Interviewer: What is the target?

Designer: A protein from Sphingomonadaceae annotated as a translation initiation inhibitor, possibly just one domain of it. The binder is a nanobody, and its site spans helices and neighboring loops.

Interviewer: Here are the sequences, each numbered sequentially rather than by an antibody scheme.

Target: MPEWQEAQQQIGFAQAVRHGNMLRLSGTASMGDGFVSVHAGDFEAQLRHVYGAIGRTLDHYGVGFEAIVRETMYVTDMDALAAAIPLRRSFYGDGTFPAATAVEVRRLLLPELLVEIEVDAALPG

Starting nanobody: DVQLQESGGGLVQAGGSLRLSCAASGSISRFFSMGWWRQAPGKEREFVARIYDGDSISLADSVKGRFTISIDSAENTLALQMNRLKPEDTAVYYCFAQANRHYWGQGTQVTVSS

Backbone model:
């Protein structure tokens, strides 16, 4: 995966791993070029950035959001996530929604990060 | 509600070019992404290209270097420039928009003869 390749090597993670017909994505947060946080203080902008990065990863494997079967959302403010549910829903459209979990955590990797999302996707056989 | 209308499909010889257009009935500057999928007979619909509102672009490996995706905000259209076409590119091409919902066009046939 082309995004954040240097961080992947330095920290020791893969942006996505394919195992059989399942694609497992690492938790995605609002990280820009150079693996620095972007959109500090702006939950909805971070959410859009996260789903943009997830979307680009799915594009690389030739699937869309309908392929996502599991989504786990880690947030630092559950009220912010609740207010953003219509926005989150819009990324999936009117179609199939994944099995989903949302949890509030004290902190993500960097203090300005407000949301991190990990997904699993089913690839066609 | 957004309506999408594709145009520009047709019959072309291998090695040729076609330009597909997709007209949208809403302001495309407000969409999260727009793109193209295609479906050949007897096959599943497959991803071709997508452009996001931040101007990042994704292309399927099979079309990289041959296809270019762009938005014309003044005409409110999405375009797909297809160069060096191959018989394997023969399919119905669908315009897709990711906005408040997911919207699909009706499709336009592209046929590449050898």
């Amino acid at each position: 995966m082309p995004e954040w390749q240097e961080a992947q090597q330095q920290i020791g993670f893969a942006q996505a791993v394919r195992h059989g017909n399942m694609l497992r994505l690492s938790g995605t947060a609002s990280m820009g070029d150079g693996f620095v946080s972007v959109h500090a203080g702006d939950f909805e902008a971070q959410l859009r950035h996260v789903y943009g990065a997830i979307g680009r990863t799915l594009d690389h494997y030739g699937v869309g959001f309908e392929a996502i079967v599991r989504e786990t959302m880690y947030v630092t403010d559950m009220d912010a996530l609740a207010a953003a549910i219509p926005l989150r829903r819009s990324f999936y459209g009117d179609g199939t929604f994944p099995a989903a979990t949302a949890v509030e955590v004290r902190r993500l990797l960097l203090p300005e990060l407000l949301v991190e999302i990990e997904v699993d996707a089913a690839l066609p056989g | 509600d957004v309506q999408l209308q594709e145009s520009g499909g047709g019959l072309v010889q291998a090695g040729g070019s076609l330009r597909l257009s997709c007209a949208a009935s809403g302001s495309i500057s407000r969409f999260f992404s727009m793109g193209w999928w295609r479906q050949a007979p007897g096959k599943e619909r497959e991803f071709v290209a997508r452009i996001y509102d931040g101007d990042s672009i994704s292309l399927a490996d099979s079309v990289k270097g041959r296809f270019t995706i762009s938005i014309d905000s003044a005409e409110n259209t999405l375009a797909l420039q297809m160069n060096r076409l191959k018989p394997e590119d023969t399919a119905v091409y669908y315009c897709f928009a990711q906005a408040n919902r997911h919207y699909w066009g009706q499709g336009t046939q592209v046929t590449v003869s050898s």

How do they meet?

Designer: The structures and the effects on binding are all computed, not measured. The binder's R50, Y52 and S58 in CDR2 converge on the target's D59, with framework F47 alongside. F32 in CDR1 lies against the target's Y51, G52 and F91, while Q98 and H102 in CDR3 hydrogen-bond to the F91 backbone. Each variant is compared with the parent, the best design so far.

Interviewer: What happens with Y52W and R101N?

Designer: The pair ranks higher and becomes the parent. Tryptophan gives up tyrosine's hydrogen bonds to the backbone of the target's G55 and R56, but keeps one to D59 and covers G52, G55 and R56. Glycines leave a helix face open, which may suit a broad ring. In CDR3, R101 only grazed the target's G93 and D94, whereas asparagine rests on G93 and hydrogen-bonds to D94. Either edit could be responsible.

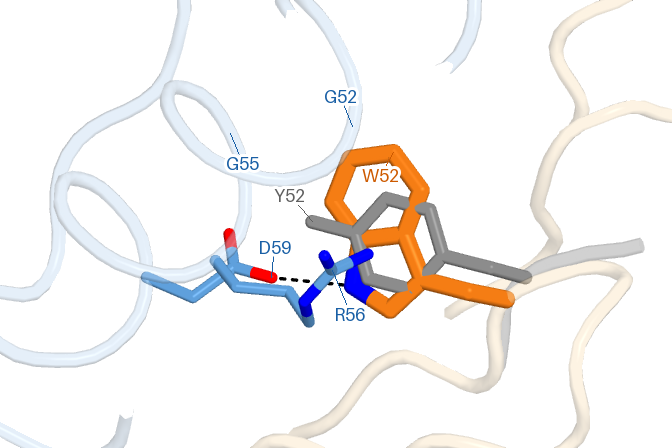
Y52W, with the old side chain gray, the new one orange, and target residues G52, G55, R56 and D59 blue. Only one of the repeated predictions is pictured each time, with dashes for its possible hydrogen bonds; only those that persist from model to model count as bonds in the text.

Interviewer: And A99E, in CDR3?

Designer: It ranks far lower, with no reliable binding pose. Alanine only brushes the target's S90, so lost contacts explain little. A larger, charged side chain may disturb the loop.

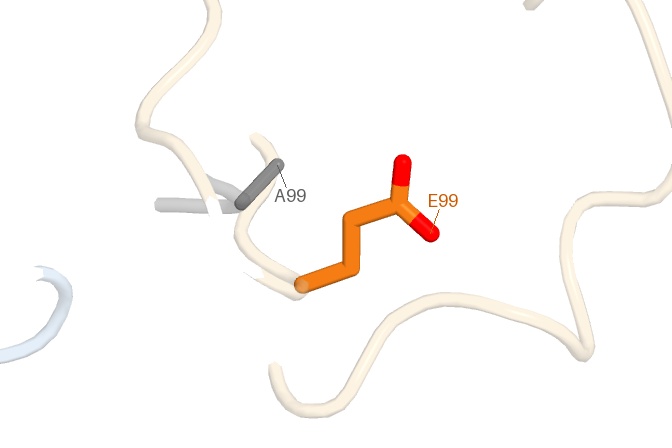
A99E, with no target residue near enough to draw.

Interviewer: What about F32Y with W52Y?

Designer: The calculation strongly disfavors them and cannot place the nanobody with confidence. In the parent, F32 touches the target's R48, L87 and F91, and W52 covers the helix. Adding a hydroxyl to one ring and shrinking the other could both hurt.

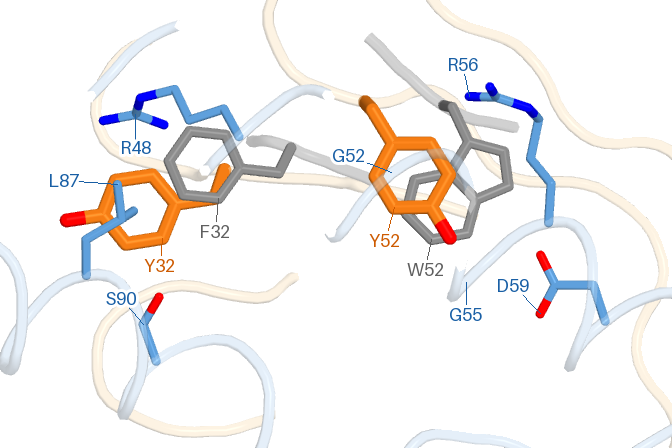
W52Y and F32Y among target residues R48, G52, G55, R56, D59, L87 and S90.

Interviewer: How does S58V fare?

Designer: It is predicted to boost binding, and is carried forward. Serine hydrogen-bonded to the target's D59. Valine cannot, but it packs against both D59 and R56. With R50 and W52 already serving the carboxylate, covering the carbon portions of those target side chains seems worth more.

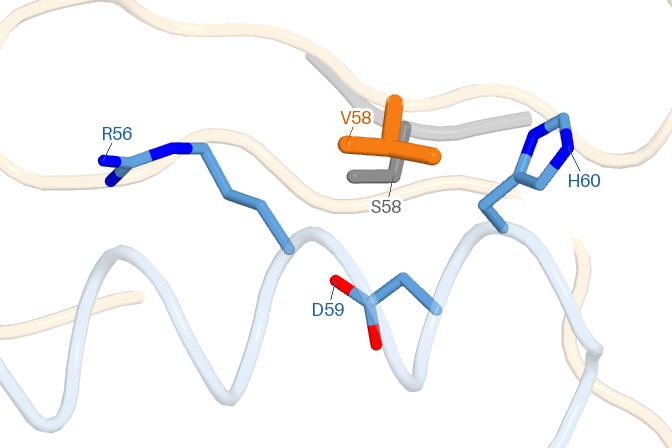
S58V beside the target's R56, D59 and H60.

Interviewer: Suppose the edit is R50D.

Designer: Predicted binding is much weaker, and no dependable pose emerges. Arginine forms a salt bridge with the target's D59, so aspartate would probably turn attraction into repulsion.

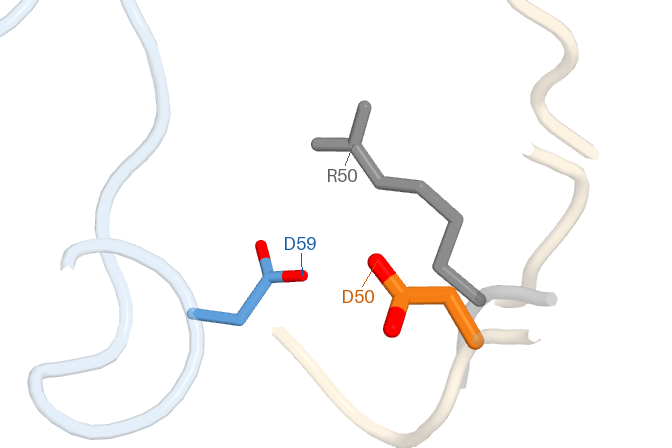
R50D and the target's D59.

Interviewer: And R50L, W52Y and Q98Y together?

Designer: They rank far lower, leaving the pose uncertain. Leucine cannot replace the salt bridge to the target's D59, and tyrosine offers less surface than W52. Q98, which hydrogen-bonds to the target's S90 backbone and touches F91, becomes much bulkier. The blame cannot be divided.

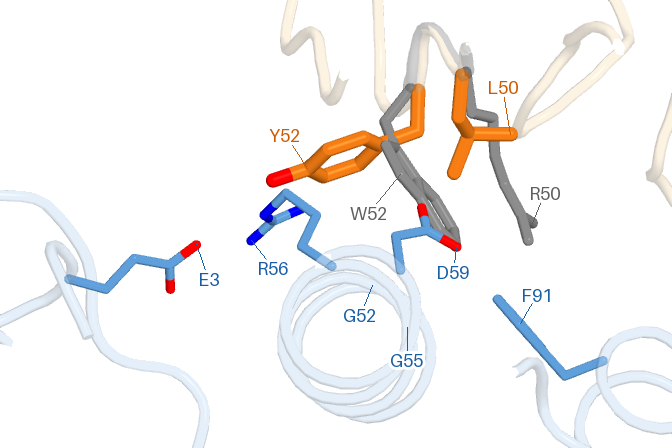
W52Y and R50L overlaid on the parent's pose, with target residues E3, G52, G55, R56, D59 and F91.

Interviewer: What do R50H and D53E do?

Designer: They are expected to enhance affinity, giving a new parent. Histidine replaces the salt bridge to the target's D59 with a hydrogen bond and packing, so a polar partner apparently suffices. In CDR2, the longer glutamate keeps aspartate's salt bridge to the target's R48. The framework also engages, with W37 on the target's V63 and R45 pairing with its E66, although the binder's Q98 loses its S90 bond and some packing. Neither edit can claim the gain alone.

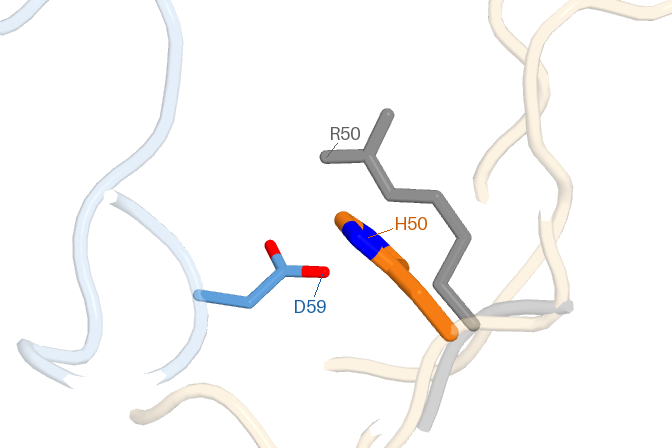
R50H next to the target's D59.

Interviewer: What about F32Y by itself?

Designer: It ranks lower. Tyrosine touches the same R48, L87 and F91 on the target, but in CDR3, Q98 trades its F91 backbone bond for packing and N101 packs less against D94. The hydroxyl may sit poorly in this largely nonpolar patch and shift the fit.

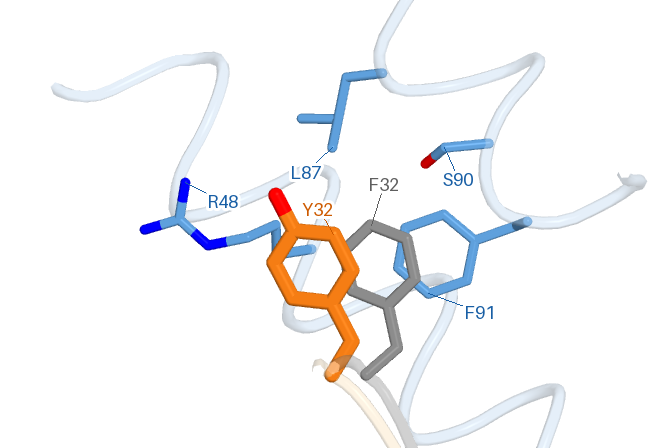
F32Y with the target's R48, L87, S90 and F91.

Interviewer: How about E53K with A99S?

Designer: These are predicted to diminish binding sharply, and no convincing pose is found. Lysine puts a positive charge where glutamate pairs with the target's R48. That seems the likelier cause, though the small change near the target's S90 may contribute.

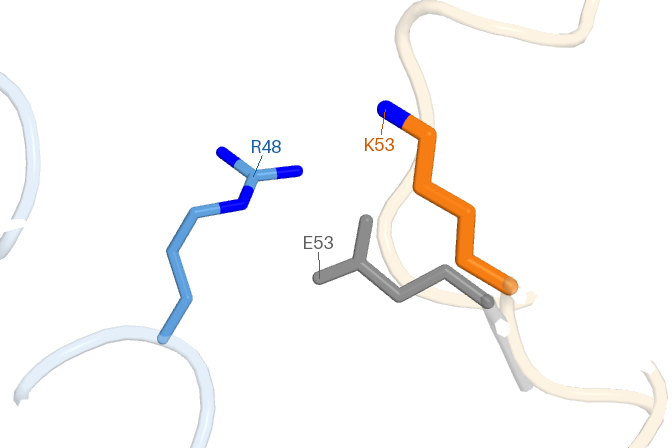
E53K superimposed on the parent's pose, near the target's R48.

Interviewer: And F32E?

Designer: It is heavily disfavored by the calculation, without a trustworthy pose. Glutamate could in principle pair with the target's R48, but it removes the ring resting on L87 and F91. A charge is probably costly between those greasy side chains.

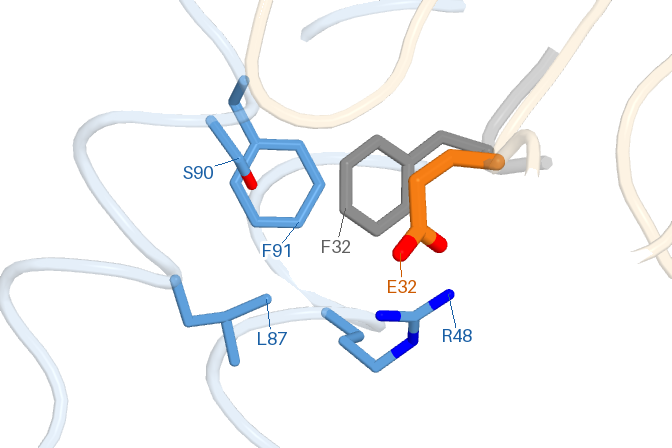
F32E set on the parent's pose, with target residues R48, L87, S90 and F91.

Interviewer: What comes of S56Y, N100H and H102Y?

Designer: The variant ranks far lower, and its placement is unresolved. The binder's S56 and N100 only skim the target's R56 and S90, respectively, while H102 bonds to the F91 backbone and lies against Y92 and G93. All three side chains grow, so crowding is plausible, as is loss of the histidine's bond.

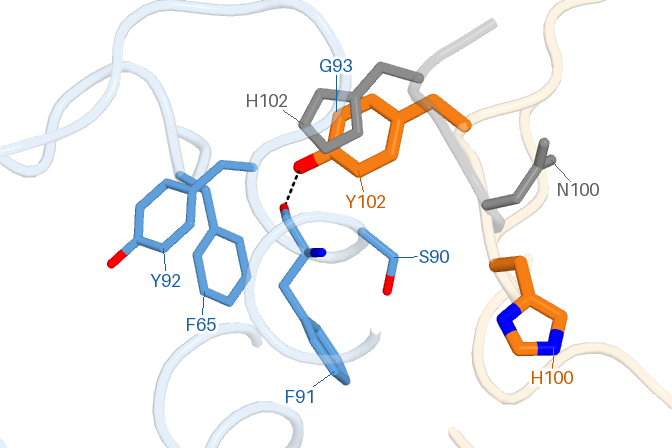
H102Y and N100H with the target's F65, S90, F91, Y92 and G93.

Interviewer: And R30S with N101P?

Designer: Predicted binding is far weaker. In CDR1, serine gives up arginine's contact with the target's R48, though that also separates like charges. Proline hardly reaches the target's D94, where asparagine bonded to both side chain and backbone, and the binder's R45 loses its salt bridge to E66. I suspect proline, which cannot donate those bonds and constrains the loop.

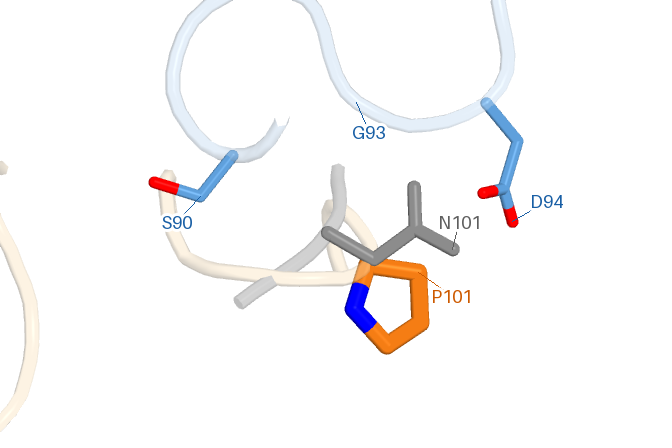
N101P alongside the target's S90, G93 and D94.

Interviewer: What of F32W, E53S and H102R?

Designer: They are expected to reduce affinity greatly, with no settled pose. Tryptophan enlarges the ring against the target's L87 and F91, serine forfeits the R48 salt bridge, and arginine replaces the histidine bonded to the F91 backbone. Any of these could matter.

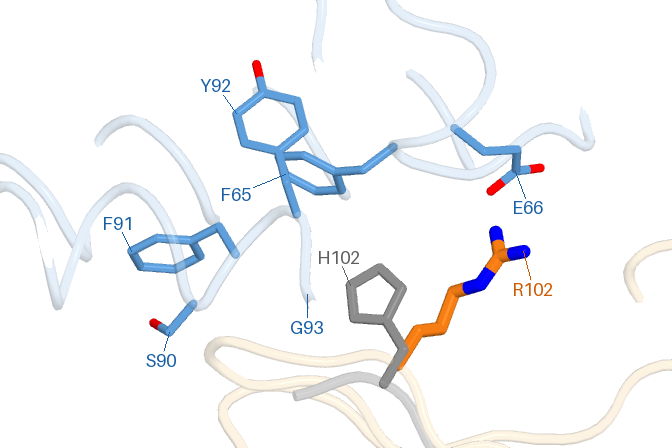
H102R placed on the parent's pose, with target residues F65, E66, S90, F91, Y92 and G93.

Interviewer: How do R30S, Q98L and N100G compare?

Designer: The calculation favors them, and this becomes the parent. Leucine loses glutamine's bond to the target's F91 backbone but packs against both F65 and F91, a natural setting for a nonpolar side chain. The binder's W52 now reaches F65 too. S30 again removes a positive charge near the target's R48, and glycine, like asparagine, scarcely meets S90. Credit cannot be assigned, but R30S appearing here strengthens the case against the earlier proline.

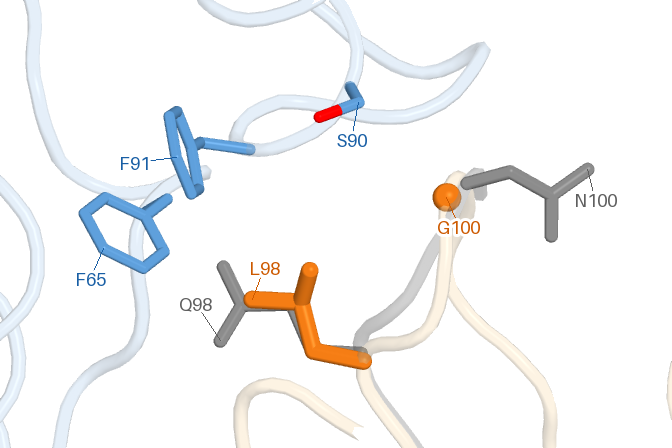
Q98L and N100G near the target's F65, S90 and F91.

Interviewer: What about F32N and H50Y?

Designer: They rank much lower and yield no credible pose. F32 now sits against the target's R48, Y51, G52 and F91, a surface that small, polar asparagine would struggle to cover. Tyrosine may also be too long to reproduce histidine's bond to the target's D59.

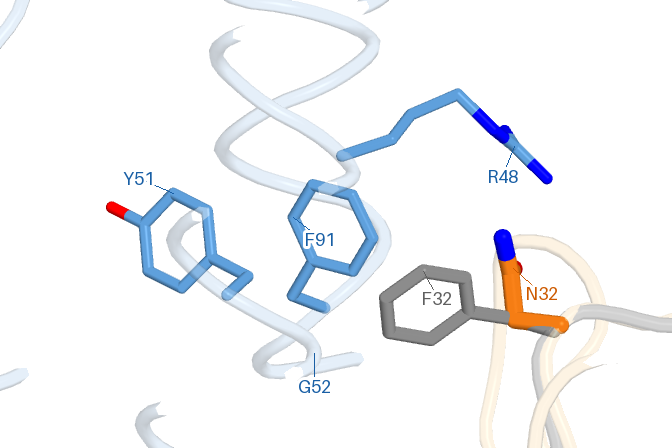
F32N mapped onto the parent's pose, with the target's R48, Y51, G52 and F91.

Interviewer: And F32L, L98V and N101T?

Designer: This set is predicted to diminish binding substantially. L32 keeps the target's R48 and F91 but exchanges Y51 and G52 for L87. The shorter V98 loses F65 and only grazes F91. T101 still bonds to the D94 side chain, but loses its backbone and G93. New contacts arise elsewhere with the target's S90 and F91, yet apparently fail to compensate.

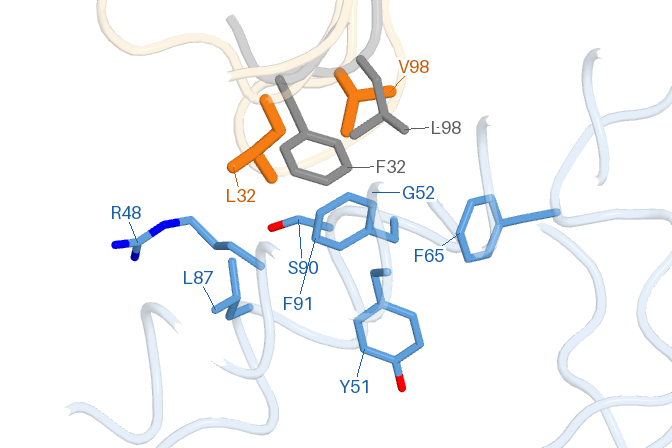
F32L and L98V amid target residues R48, Y51, G52, F65, L87, S90 and F91.

Interviewer: What happens with H50R, E53D and V58S?

Designer: Restoring these starting residues ranks lower. Arginine regains its salt bridge and serine its hydrogen bond to the target's D59. However, valine's packing on R56 and H60 disappears, aspartate makes no lasting contact with R48, and the binder's W52 leaves F65. More polar bonding to D59 does not seem to offset those losses.

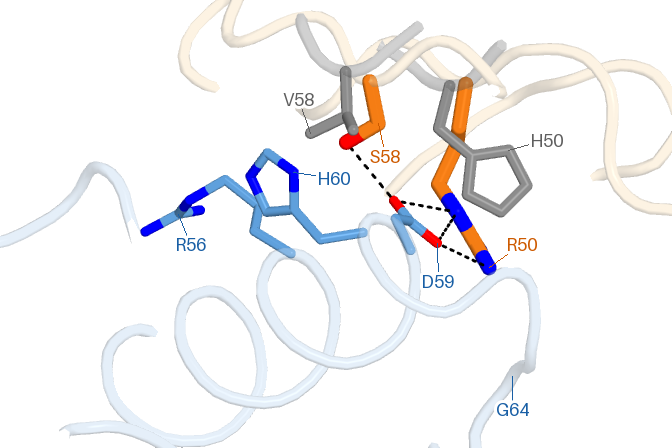
V58S and H50R with the target's R56, D59, H60 and G64.

Interviewer: And F32W, H50M and G100T?

Designer: They are strongly disfavored, and the pose is undetermined. Tryptophan may crowd the patch around the target's F91, methionine cannot match histidine's bond to D59, and threonine restricts a flexible glycine position near S90. The individual effects are unknown.

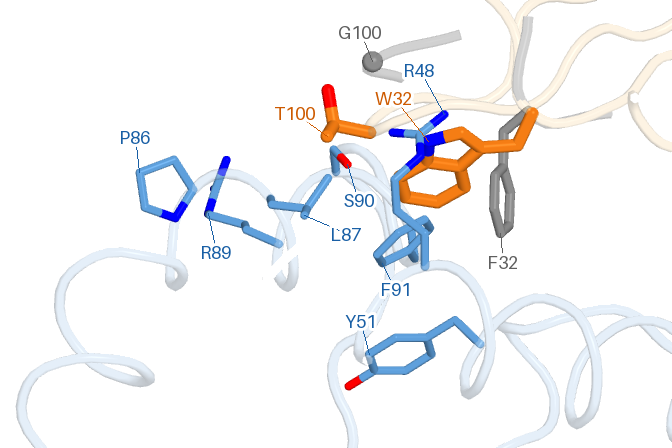
F32W and G100T overlaid on the parent's pose, with target residues R48, Y51, P86, L87, R89, S90 and F91.

Interviewer: Which design is best overall?

Designer: The one carrying R30S, R50H, Y52W, D53E, S58V, Q98L, N100G and R101N. It ranks far higher than the start, with a confidently predicted interface.

Its sequence: DVQLQESGGGLVQAGGSLRLSCAASGSISSFFSMGWWRQAPGKEREFVAHIWEGDSIVLADSVKGRFTISIDSAENTLALQMNRLKPEDTAVYYCFALAGNHYWGQGTQVTVSS

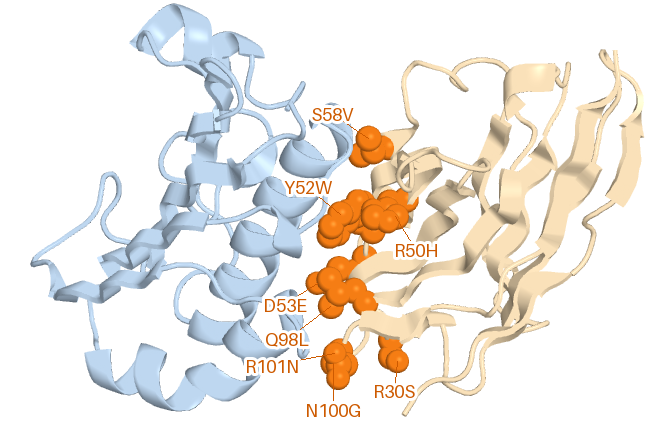
The final complex, with the target pale blue, the binder pale orange and side chains that differ from the start as orange spheres.

Interviewer: What does this target want from a binder?

Designer: The predictions favor nonpolar cover bordered by well-matched polar groups. On the binder, that means phenylalanine at 32 against the target's Y51 and F91, tryptophan at 52 over the helix glycines, valine at 58 along R56 and D59, and leucine at 98 against F65 and F91. Framework W37 and F47 add packing around the target's V63 and G62.

For polar partners, they favor histidine at 50 for the target's D59, glutamate at 53 for R48, asparagine at 101 for D94, and histidine at 102 for the F91 backbone. Several of these preferences rest on combined edits.

The calculations argue against an acid facing D59, a base at 53 facing R48, glutamate at 99 and probably proline at 101. Every variant replacing F32 ranks lower, even with a change as small as an added hydroxyl.